Client: A tryptophan sits in a loop of my target, just ahead of a cysteine, and I have a nanobody modelled against it. The target is putative glutaredoxin.1 from Deinococci.

Target sequence: MLTIFSTSWCGDCKALKQALTHLNLPFQEIDIDQQPQAEQRVLTLNGGRRSVPTLVYGDKATSLSQFSIVKLKRWLGEVGLQARV

Starting nanobody: QVQLQESGGGLVQAGGSLRLSCAGSGRTSSITGMAWFRQAPGKEREFVSSIIWSDGRTVYRDSVKGRFTIARDNAANAVYLQMNSLKPEDTAVYYCAADLPSGPDTYWGQGTQVTVSS

Predicted starting complex, target first:
Amino acid sequence: MLTIFSTSWCGDCKALKQALTHLNLPFQEIDIDQQPQAEQRVLTLNGGRRSVPTLVYGDKATSLSQFSIVKLKRWLGEVGLQARV
Amino acid sequence: QVQLQESGGGLVQAGGSLRLSCAGSGRTSSITGMAWFRQAPGKEREFVSSIIWSDGRTVYRDSVKGRFTIARDNAANAVYLQMNSLKPEDTAVYYCAADLPSGPDTYWGQGTQVTVSS
Repeated sequence: MLTIFSTSWCGDCKALKQALTHLNLPFQEIDIDQQPQAEQRVLTLNGGRRSVPTLVYGDKATSLSQFSIVKLKRWLGEVGLQARV
Repeated sequence: QVQLQESGGGLVQAGGSLRLSCAGSGRTSSITGMAWFRQAPGKEREFVSSIIWSDGRTVYRDSVKGRFTIARDNAANAVYLQMNSLKPEDTAVYYCAADLPSGPDTYWGQGTQVTVSS
């Protein structure tokens, strides 16, 4: 299951969710402003940086701040998840 | 590249009001949203309110809904936080934050002290 760590005021987070929906990839979303443990996880995953969106699949994670579809598709390929064209 | 400066903090009696301002300077045209956070002594920083530029949607922490209002300055990359019916538990340093697509992931202001006396 894909998980997005996000905030409600993050433009890149909105773009990521729209892209995953377009690719027919289901996900769950965790708002780090509402869950202190989730914010801590984002900081740990990103070397102390509060970087959103952060996308997680299994034990793999990436920051997709400064979002682009190219960055997303590259990472999906690396973790073995690819949308069918 | 973006500097955020809060103002409007101070000492106020319970039940009173304050209006905080956050002004951005530098390369502010890329800001996509702004938020207010607060941190009381000995506690974790917590979210207060946010506004996203794309559609103007606002979000509030439950404990401040109906008392606090966030608004964007139409003429600038700035936000206000109108705080009404203040309670001693609102005492904190209030921080402005901005989300940009480039540069550091989150820009933070230096903070402004709000103290609500009982």

Consultant: Every structure and binding outcome here is computed, and nothing is measured. Numbering runs sequentially along each chain, without an antibody scheme.

That tryptophan is the target's Trp9. The binder surrounds it with Ala35, Phe37, Ser50, Ile52, Ala97 and Asp99. Binder Arg45, Asp55 and Asp105 form salt bridges with target Glu39, Lys14 and Arg49, respectively. Each candidate carries mutations in the binder and is compared with the working design, the best one so far.

Client: What is the expected binding outcome of Pro101→Leu in CDR3?

Consultant: Probably greatly diminished binding. The backbone of Pro101 hydrogen-bonds to target Gln66, whereas the leucine candidate has no reliable pose. Leucine can make backbone bonds too, so that contact alone doesn't explain the drop. The starting design stays.

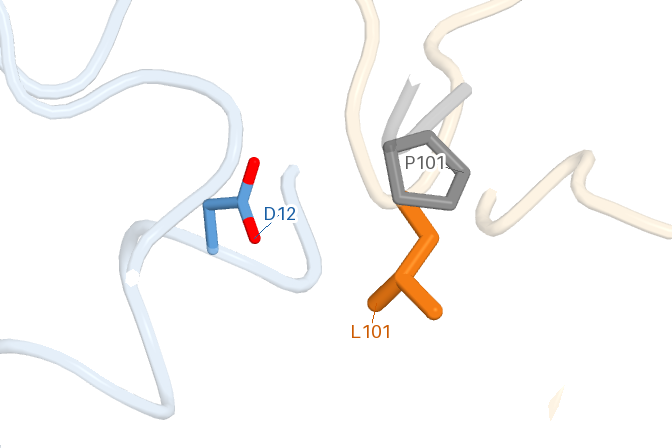
Pro101→Leu overlaid on the starting pose near target Asp12, with the old side chain gray, the new one orange and the target blue. The close-ups each come from a single predicted structure, whose polar contacts are dashed; only those that persist from model to model count as bonds in the text.

Client: Do Thr32→Tyr and Met34→Ser in CDR1 undermine what the working design already does well?

Consultant: No, they are predicted to build on it, and this becomes the working design. Thr32 only grazes target Trp9 and Gly11, while tyrosine lies against Trp9, Cys10, Gly11 and Lys14. Position 34 just brushes Trp9 either way. Binder Pro101 and Ser102 gain hydrogen bonds to target Asp12, although Ser54 and Asp55 lose target Lys14, and Phe37 loses target Asp33. The broad aromatic ring plausibly helps, but the two mutations aren't separated.

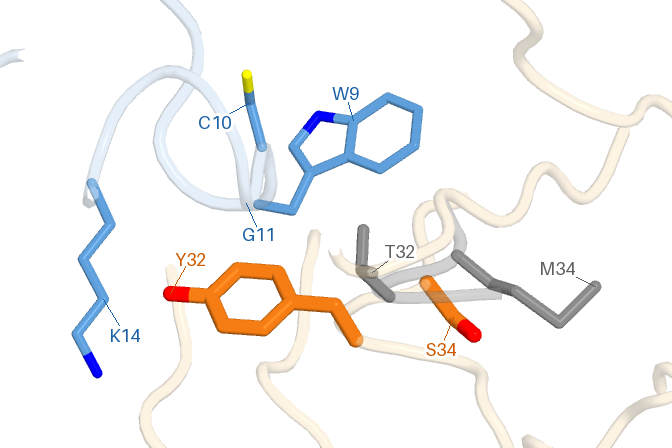
Thr32→Tyr and Met34→Ser with target Trp9, Cys10, Gly11 and Lys14.

Client: Do Gly33→Thr, Ser34→Asp, Ser50→Asp and Gly103→Ser make it bind better?

Consultant: No, predicted binding is far worse, and no convincing complex emerges. In the working design, Ser50 hydrogen-bonds to target Ser8 and rests against Trp9, while the Gly103 backbone bonds to target Asp12 and Ser65. Positions 33 and 34 skim Trp9. Burying charge beside that ring could be costly, though any of the four may be responsible.

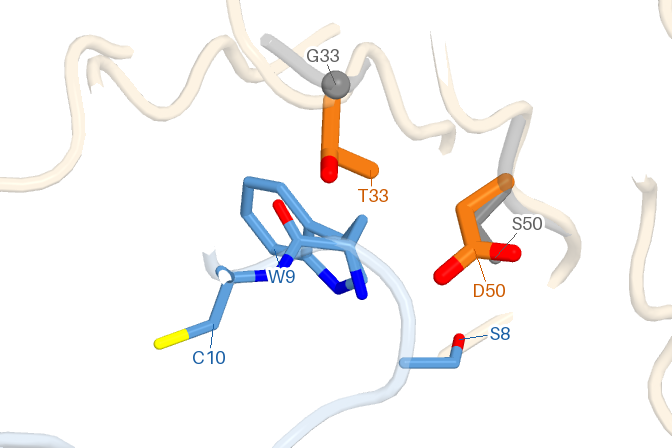
Ser50→Asp and Gly33→Thr near target Ser8, Trp9 and Cys10.

Client: Is binding better after Ala35→Pro, Ile52→Val, Ser102→Tyr and Gly103→Ala, or not?

Consultant: Not better. It's predicted to be much worse, with the placement uncertain. Ala35 lines the space for target Trp9, Ile52 grazes target Ser8, and both Ser102 and Gly103 bond to target Asp12. Proline may distort the strand, or larger side chains may crowd the CDR3 turn.

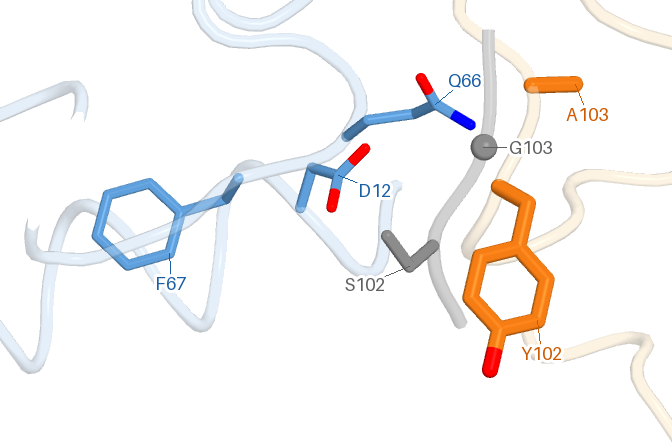
Gly103→Ala and Ser102→Tyr near target Asp12, Gln66 and Phe67.

Client: Does Pro104→Lys reduce how well the binder holds on?

Consultant: No, the predicted hold is about the same, so the working design stands. Proline sits against target Gln66, which lysine hardly reaches, and the new charge finds no partner. Binder Asp99 gains a hydrogen bond to the target's Gly11 backbone as Pro101 loses its bond to target Asp12, perhaps an even trade.

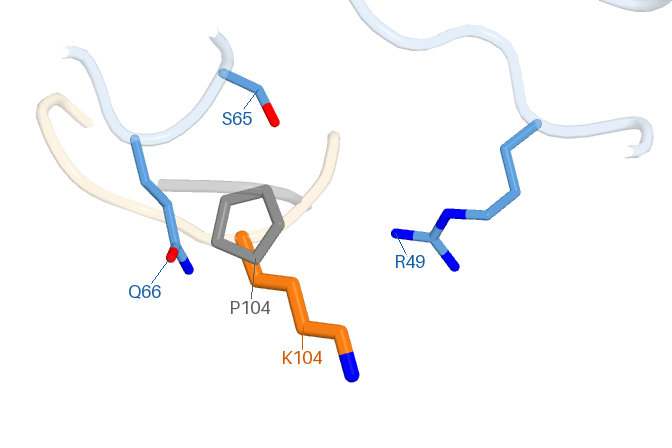
Pro104→Lys with target Arg49, Ser65 and Gln66.

Client: If the binder carried Pro104→Tyr and Thr106→Gln, would binding get stronger?

Consultant: No, it is expected to weaken sharply. Pro104 lies against target Gln66 and Thr106 against target Trp9. With both replaced, the model cannot place the binder confidently, leaving no new contacts to explain why.

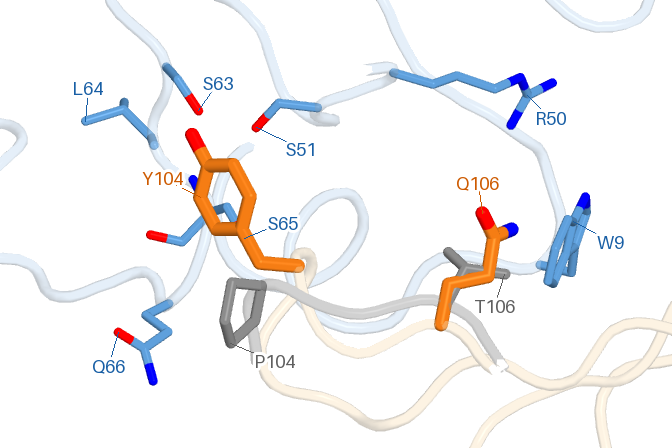
Pro104→Tyr and Thr106→Gln near target Trp9, Arg50, Ser65 and Gln66.

Client: What should I expect from Arg57→Gly with Pro104→Tyr?

Consultant: Probably much poorer binding, without a dependable pose. Arg57 in CDR2 makes only glancing contact with target Ser8, so it has little to lose directly. Suspicion falls on the tyrosine shared with the previous candidate, but neither isolates it.

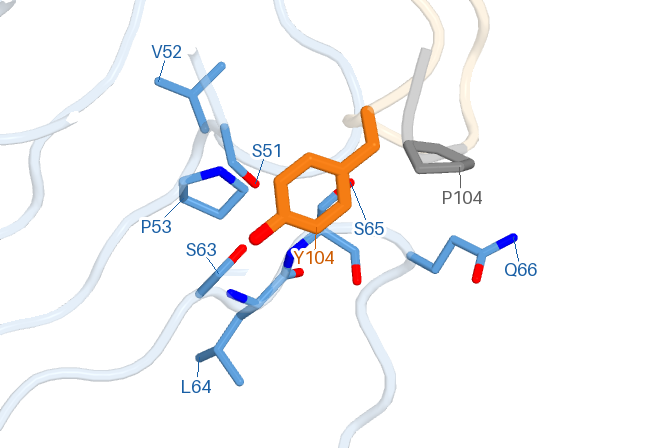
Pro104→Tyr near target Ser51, Val52, Ser65 and Gln66.

Client: Do Tyr32→Leu and Ser50→Tyr undermine the working design?

Consultant: Yes, severely, according to the prediction, and the pose is unresolved. Leucine replaces the flat ring covering target Trp9, Cys10, Gly11 and Lys14, while tyrosine puts bulk where a small serine meets target Ser8 and Trp9. Either could spoil the fit.

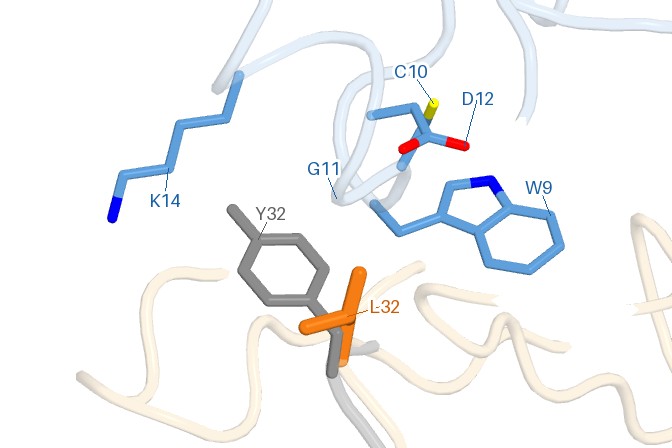
Tyr32→Leu near target Trp9, Cys10, Gly11, Asp12 and Lys14.

Client: Does Ser50→Asn alone improve binding?

Consultant: No, it is predicted to bind worse, with no trustworthy pose. Asparagine can form hydrogen bonds, but it is larger than serine. I infer that reaching target Ser8 while tucked against Trp9 takes a very short side chain, which also fits the aspartate and tyrosine candidates.

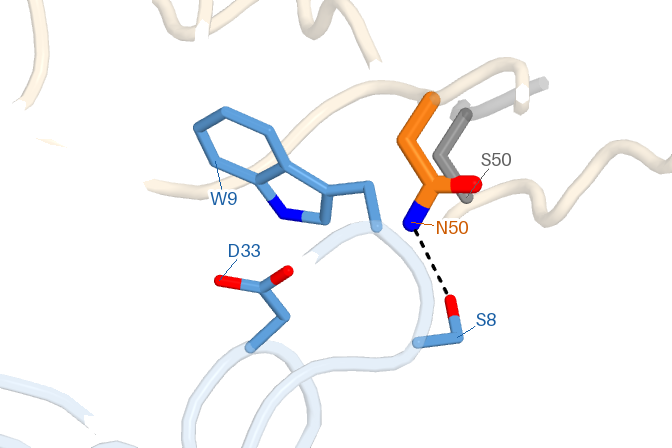
Ser50→Asn with target Ser8, Trp9 and Asp33.

Client: Is binding better after Gly33→Leu and Ser50→Phe, or not?

Consultant: It's far worse in the model, which settles on no clear arrangement. Both original residues are tiny and border target Trp9. Large hydrophobic groups might seem good company for tryptophan, but they may take the room it needs, and phenylalanine has no hydroxyl for target Ser8.

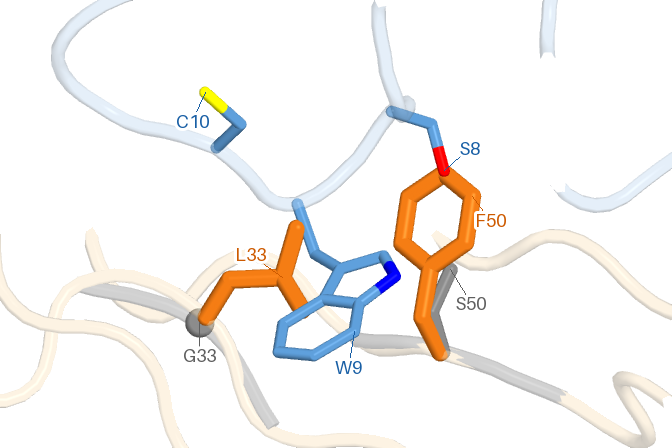
Ser50→Phe and Gly33→Leu near target Ser8, Trp9 and Cys10.

Client: Would Gly33→Ala and Asp99→Ala loosen the binder's hold?

Consultant: Yes, the predicted hold is greatly reduced, and the docking is uncertain. Gly33 skims target Trp9 and Asp99 presses against it. Even a methyl group may be too much at 33, though the change at 99 prevents a firm conclusion.

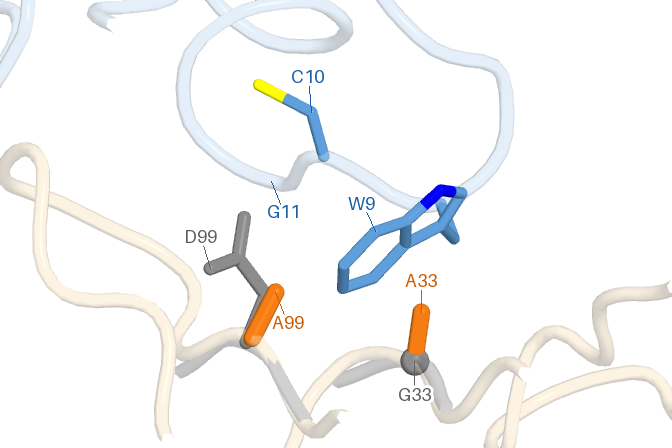
Asp99→Ala and Gly33→Ala near target Trp9, Cys10 and Gly11.

Client: With Ile52→Phe and Pro101→Ser, would binding get stronger?

Consultant: No, it would probably weaken a great deal. Ile52 only brushes target Ser8, and Pro101 bonds to target Asp12, backbone to backbone. The candidate has no credible pose. A ring at 52 might crowd the target's loop, but that is conjecture.

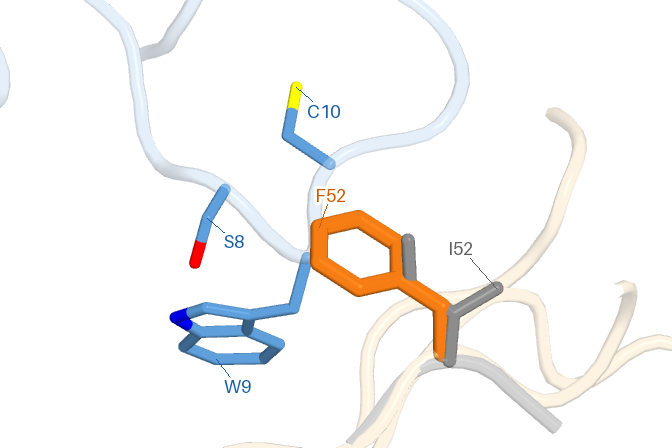
Ile52→Phe near target Ser8, Trp9 and Cys10.

Client: What is the expected outcome of Pro101→Met?

Consultant: Probably improved binding, making this the working design. Proline's backbone bond to target Asp12 gives way to faint contact with Gly11 and Asp12, while binder Val59 settles against target Ser8. These contacts don't readily explain the gain. Leucine fared very differently here, albeit in the starting design, so merely removing proline is no general recipe.

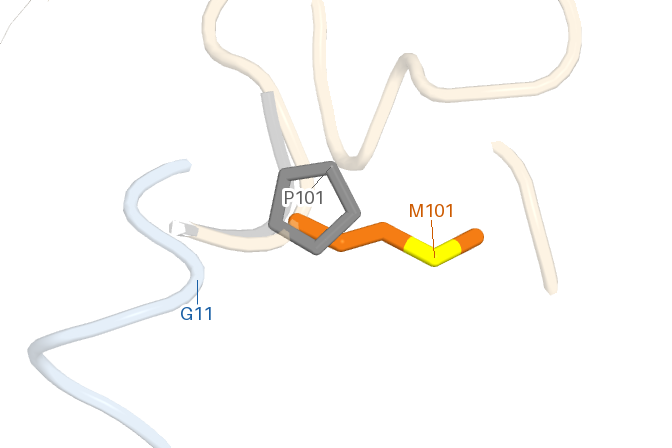
Pro101→Met beside target Gly11.

Client: Do Ala35→Tyr, Asp99→Trp, Ser102→His and Gly103→His undermine what we have?

Consultant: Yes, predicted binding falls, and the binder adopts a different pose. Positions 35 and 99 leave target Trp9. Tyr35 hydrogen-bonds to the backbone of target Gln37 and Arg41, and Trp99 lies on target Arg41, Thr44 and Leu45. Positions 102 and 103 abandon target Asp12 for Gly58 and Arg41. The added rings may fill the space that held the target's tryptophan.

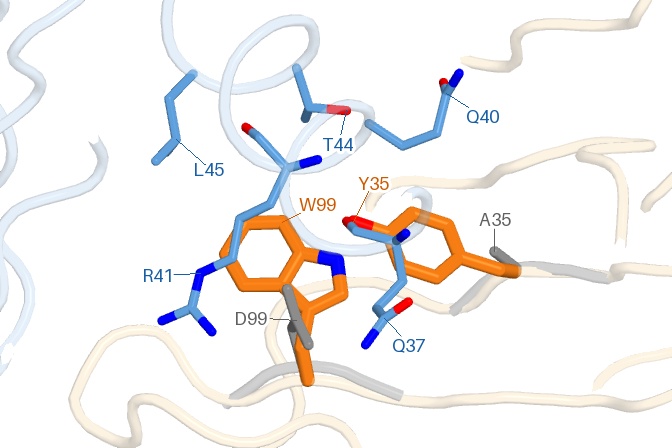
Ala35→Tyr and Asp99→Trp with target Gln37, Gln40, Arg41, Thr44 and Leu45.

Client: Do Ser30→Asn, Tyr32→Lys, Gly33→Ala and Asp99→Ile make it bind better?

Consultant: No, computed binding is much worse, with no well-defined complex. Ser30 has no lasting target contact, but the other three border target Trp9. Lysine also trades the ring at 32 for a positive charge near target Lys14, which could be unfavorable.

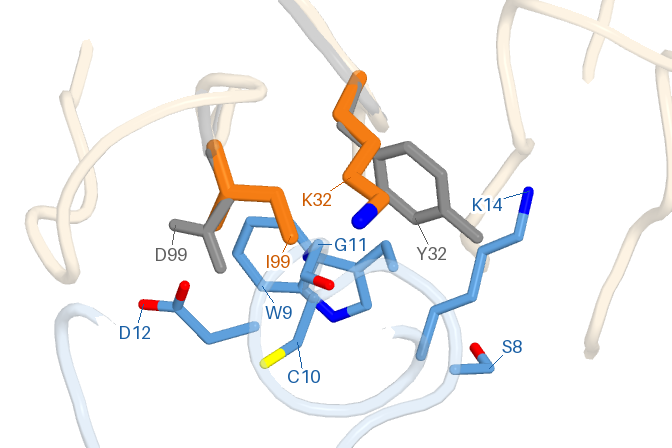
Tyr32→Lys and Asp99→Ile near target Trp9, Cys10, Gly11 and Lys14.

Client: Is binding better after Pro104→Tyr by itself, or not?

Consultant: Not better, the prediction is worse. Proline now only skims target Ser65 and Gln66, and tyrosine does no more with Asp12 and Gln66. Binder Phe37 gains contact with target Arg50 while Val59 loses target Ser8. In this setting the ring apparently finds little to rest on.

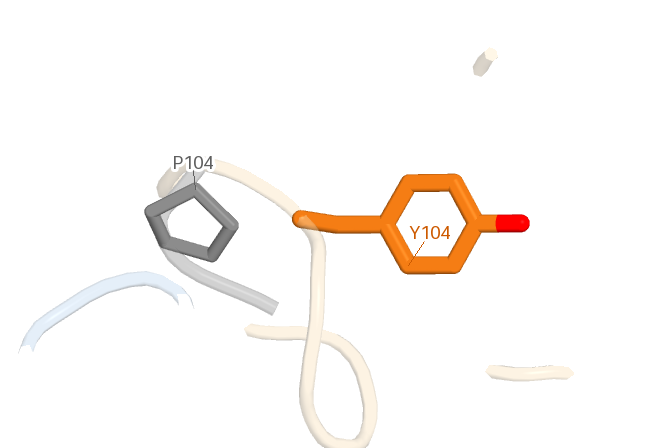
Close-up of Pro104→Tyr, with no target residue near enough to draw.

Client: Do Tyr32→Trp, Ala35→Pro, Val59→Leu and Ser102→Asn reduce the hold?

Consultant: Yes, the expected hold drops steeply, and the binder's position is unclear. Tyr32 and Ala35 flank target Trp9, Val59 meets target Ser8, and Ser102 bonds to target Asp12. All four replacements are larger, so crowding is plausible, but none can be singled out.

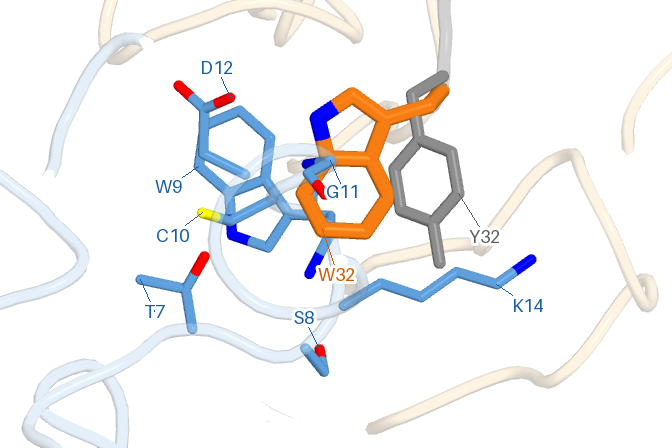
Tyr32→Trp near target Trp9, Cys10, Gly11 and Lys14.

Client: If it carried Ile52→Asn, Asp99→Gly, Pro104→Tyr and Thr106→Gln, would binding get stronger?

Consultant: Yes, much stronger in the prediction, and all four are kept. Asn52 hydrogen-bonds to the backbone of target Ser8, which isoleucine only grazed. Gly99 barely meets target Trp9, where aspartate pressed against it. Tyr104 now rests on target Gln66, and Gln106 keeps threonine's Trp9 contact while bonding to the target's Arg50 backbone.

Binder Leu100 and Met101 gain backbone-to-backbone bonds with target Gly11 and Asp12. Phe37 gains target Arg50, and Val59 leaves target Ser8. Glycine may let CDR3 settle closer, but no mutation earns sole credit. The same pair at 104 and 106 fared badly before, so its effect seems to depend on changes at 52, 99 or 101.

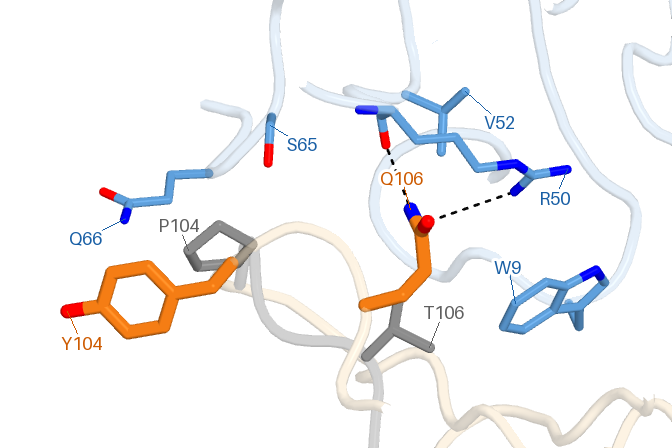
Pro104→Tyr and Thr106→Gln with target Trp9, Arg50, Val52, Ser65 and Gln66.

Client: Which design comes out best overall?

Consultant: That one, with a confidently modelled interface and far better predicted binding than the start. It carries Thr32→Tyr, Met34→Ser, Ile52→Asn, Asp99→Gly, Pro101→Met, Pro104→Tyr and Thr106→Gln.

Final sequence: QVQLQESGGGLVQAGGSLRLSCAGSGRTSSIYGSAWFRQAPGKEREFVSSINWSDGRTVYRDSVKGRFTIARDNAANAVYLQMNSLKPEDTAVYYCAAGLMSGYDQYWGQGTQVTVSS

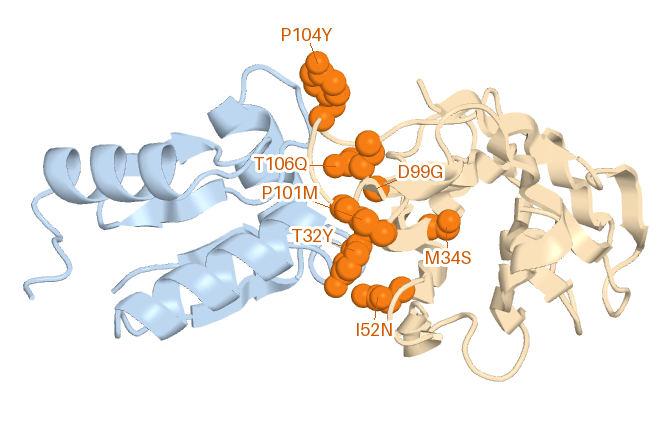
The final complex, with the target pale blue, the binder pale orange and side chains that differ from the start as orange spheres.

Client: So what does this target want from a binder?

Consultant: The predictions favor a roomy pocket for target Trp9, with small binder residues at 33, 35, 50, 97 and 99, edged by Tyr32, Phe37 and Gln106. They favor compact polar groups, Ser50 and Asn52, facing target Ser8. In CDR3, residues 100 to 103 offer backbone bonds and a serine hydroxyl to target Gly11, Asp12, Ser65 and Gln66. Binder Arg45 and Asp105 supply opposite charges for target Glu39 and Arg49.

They disfavor enlarging Ser50 and, less certainly because the mutations come in groups, replacing Tyr32 or adding bulk at 33, 35, 102 or 103. Avoid adding Tyr104 alone, since it is favored only alongside Asn52, Gly99, Met101 and Gln106.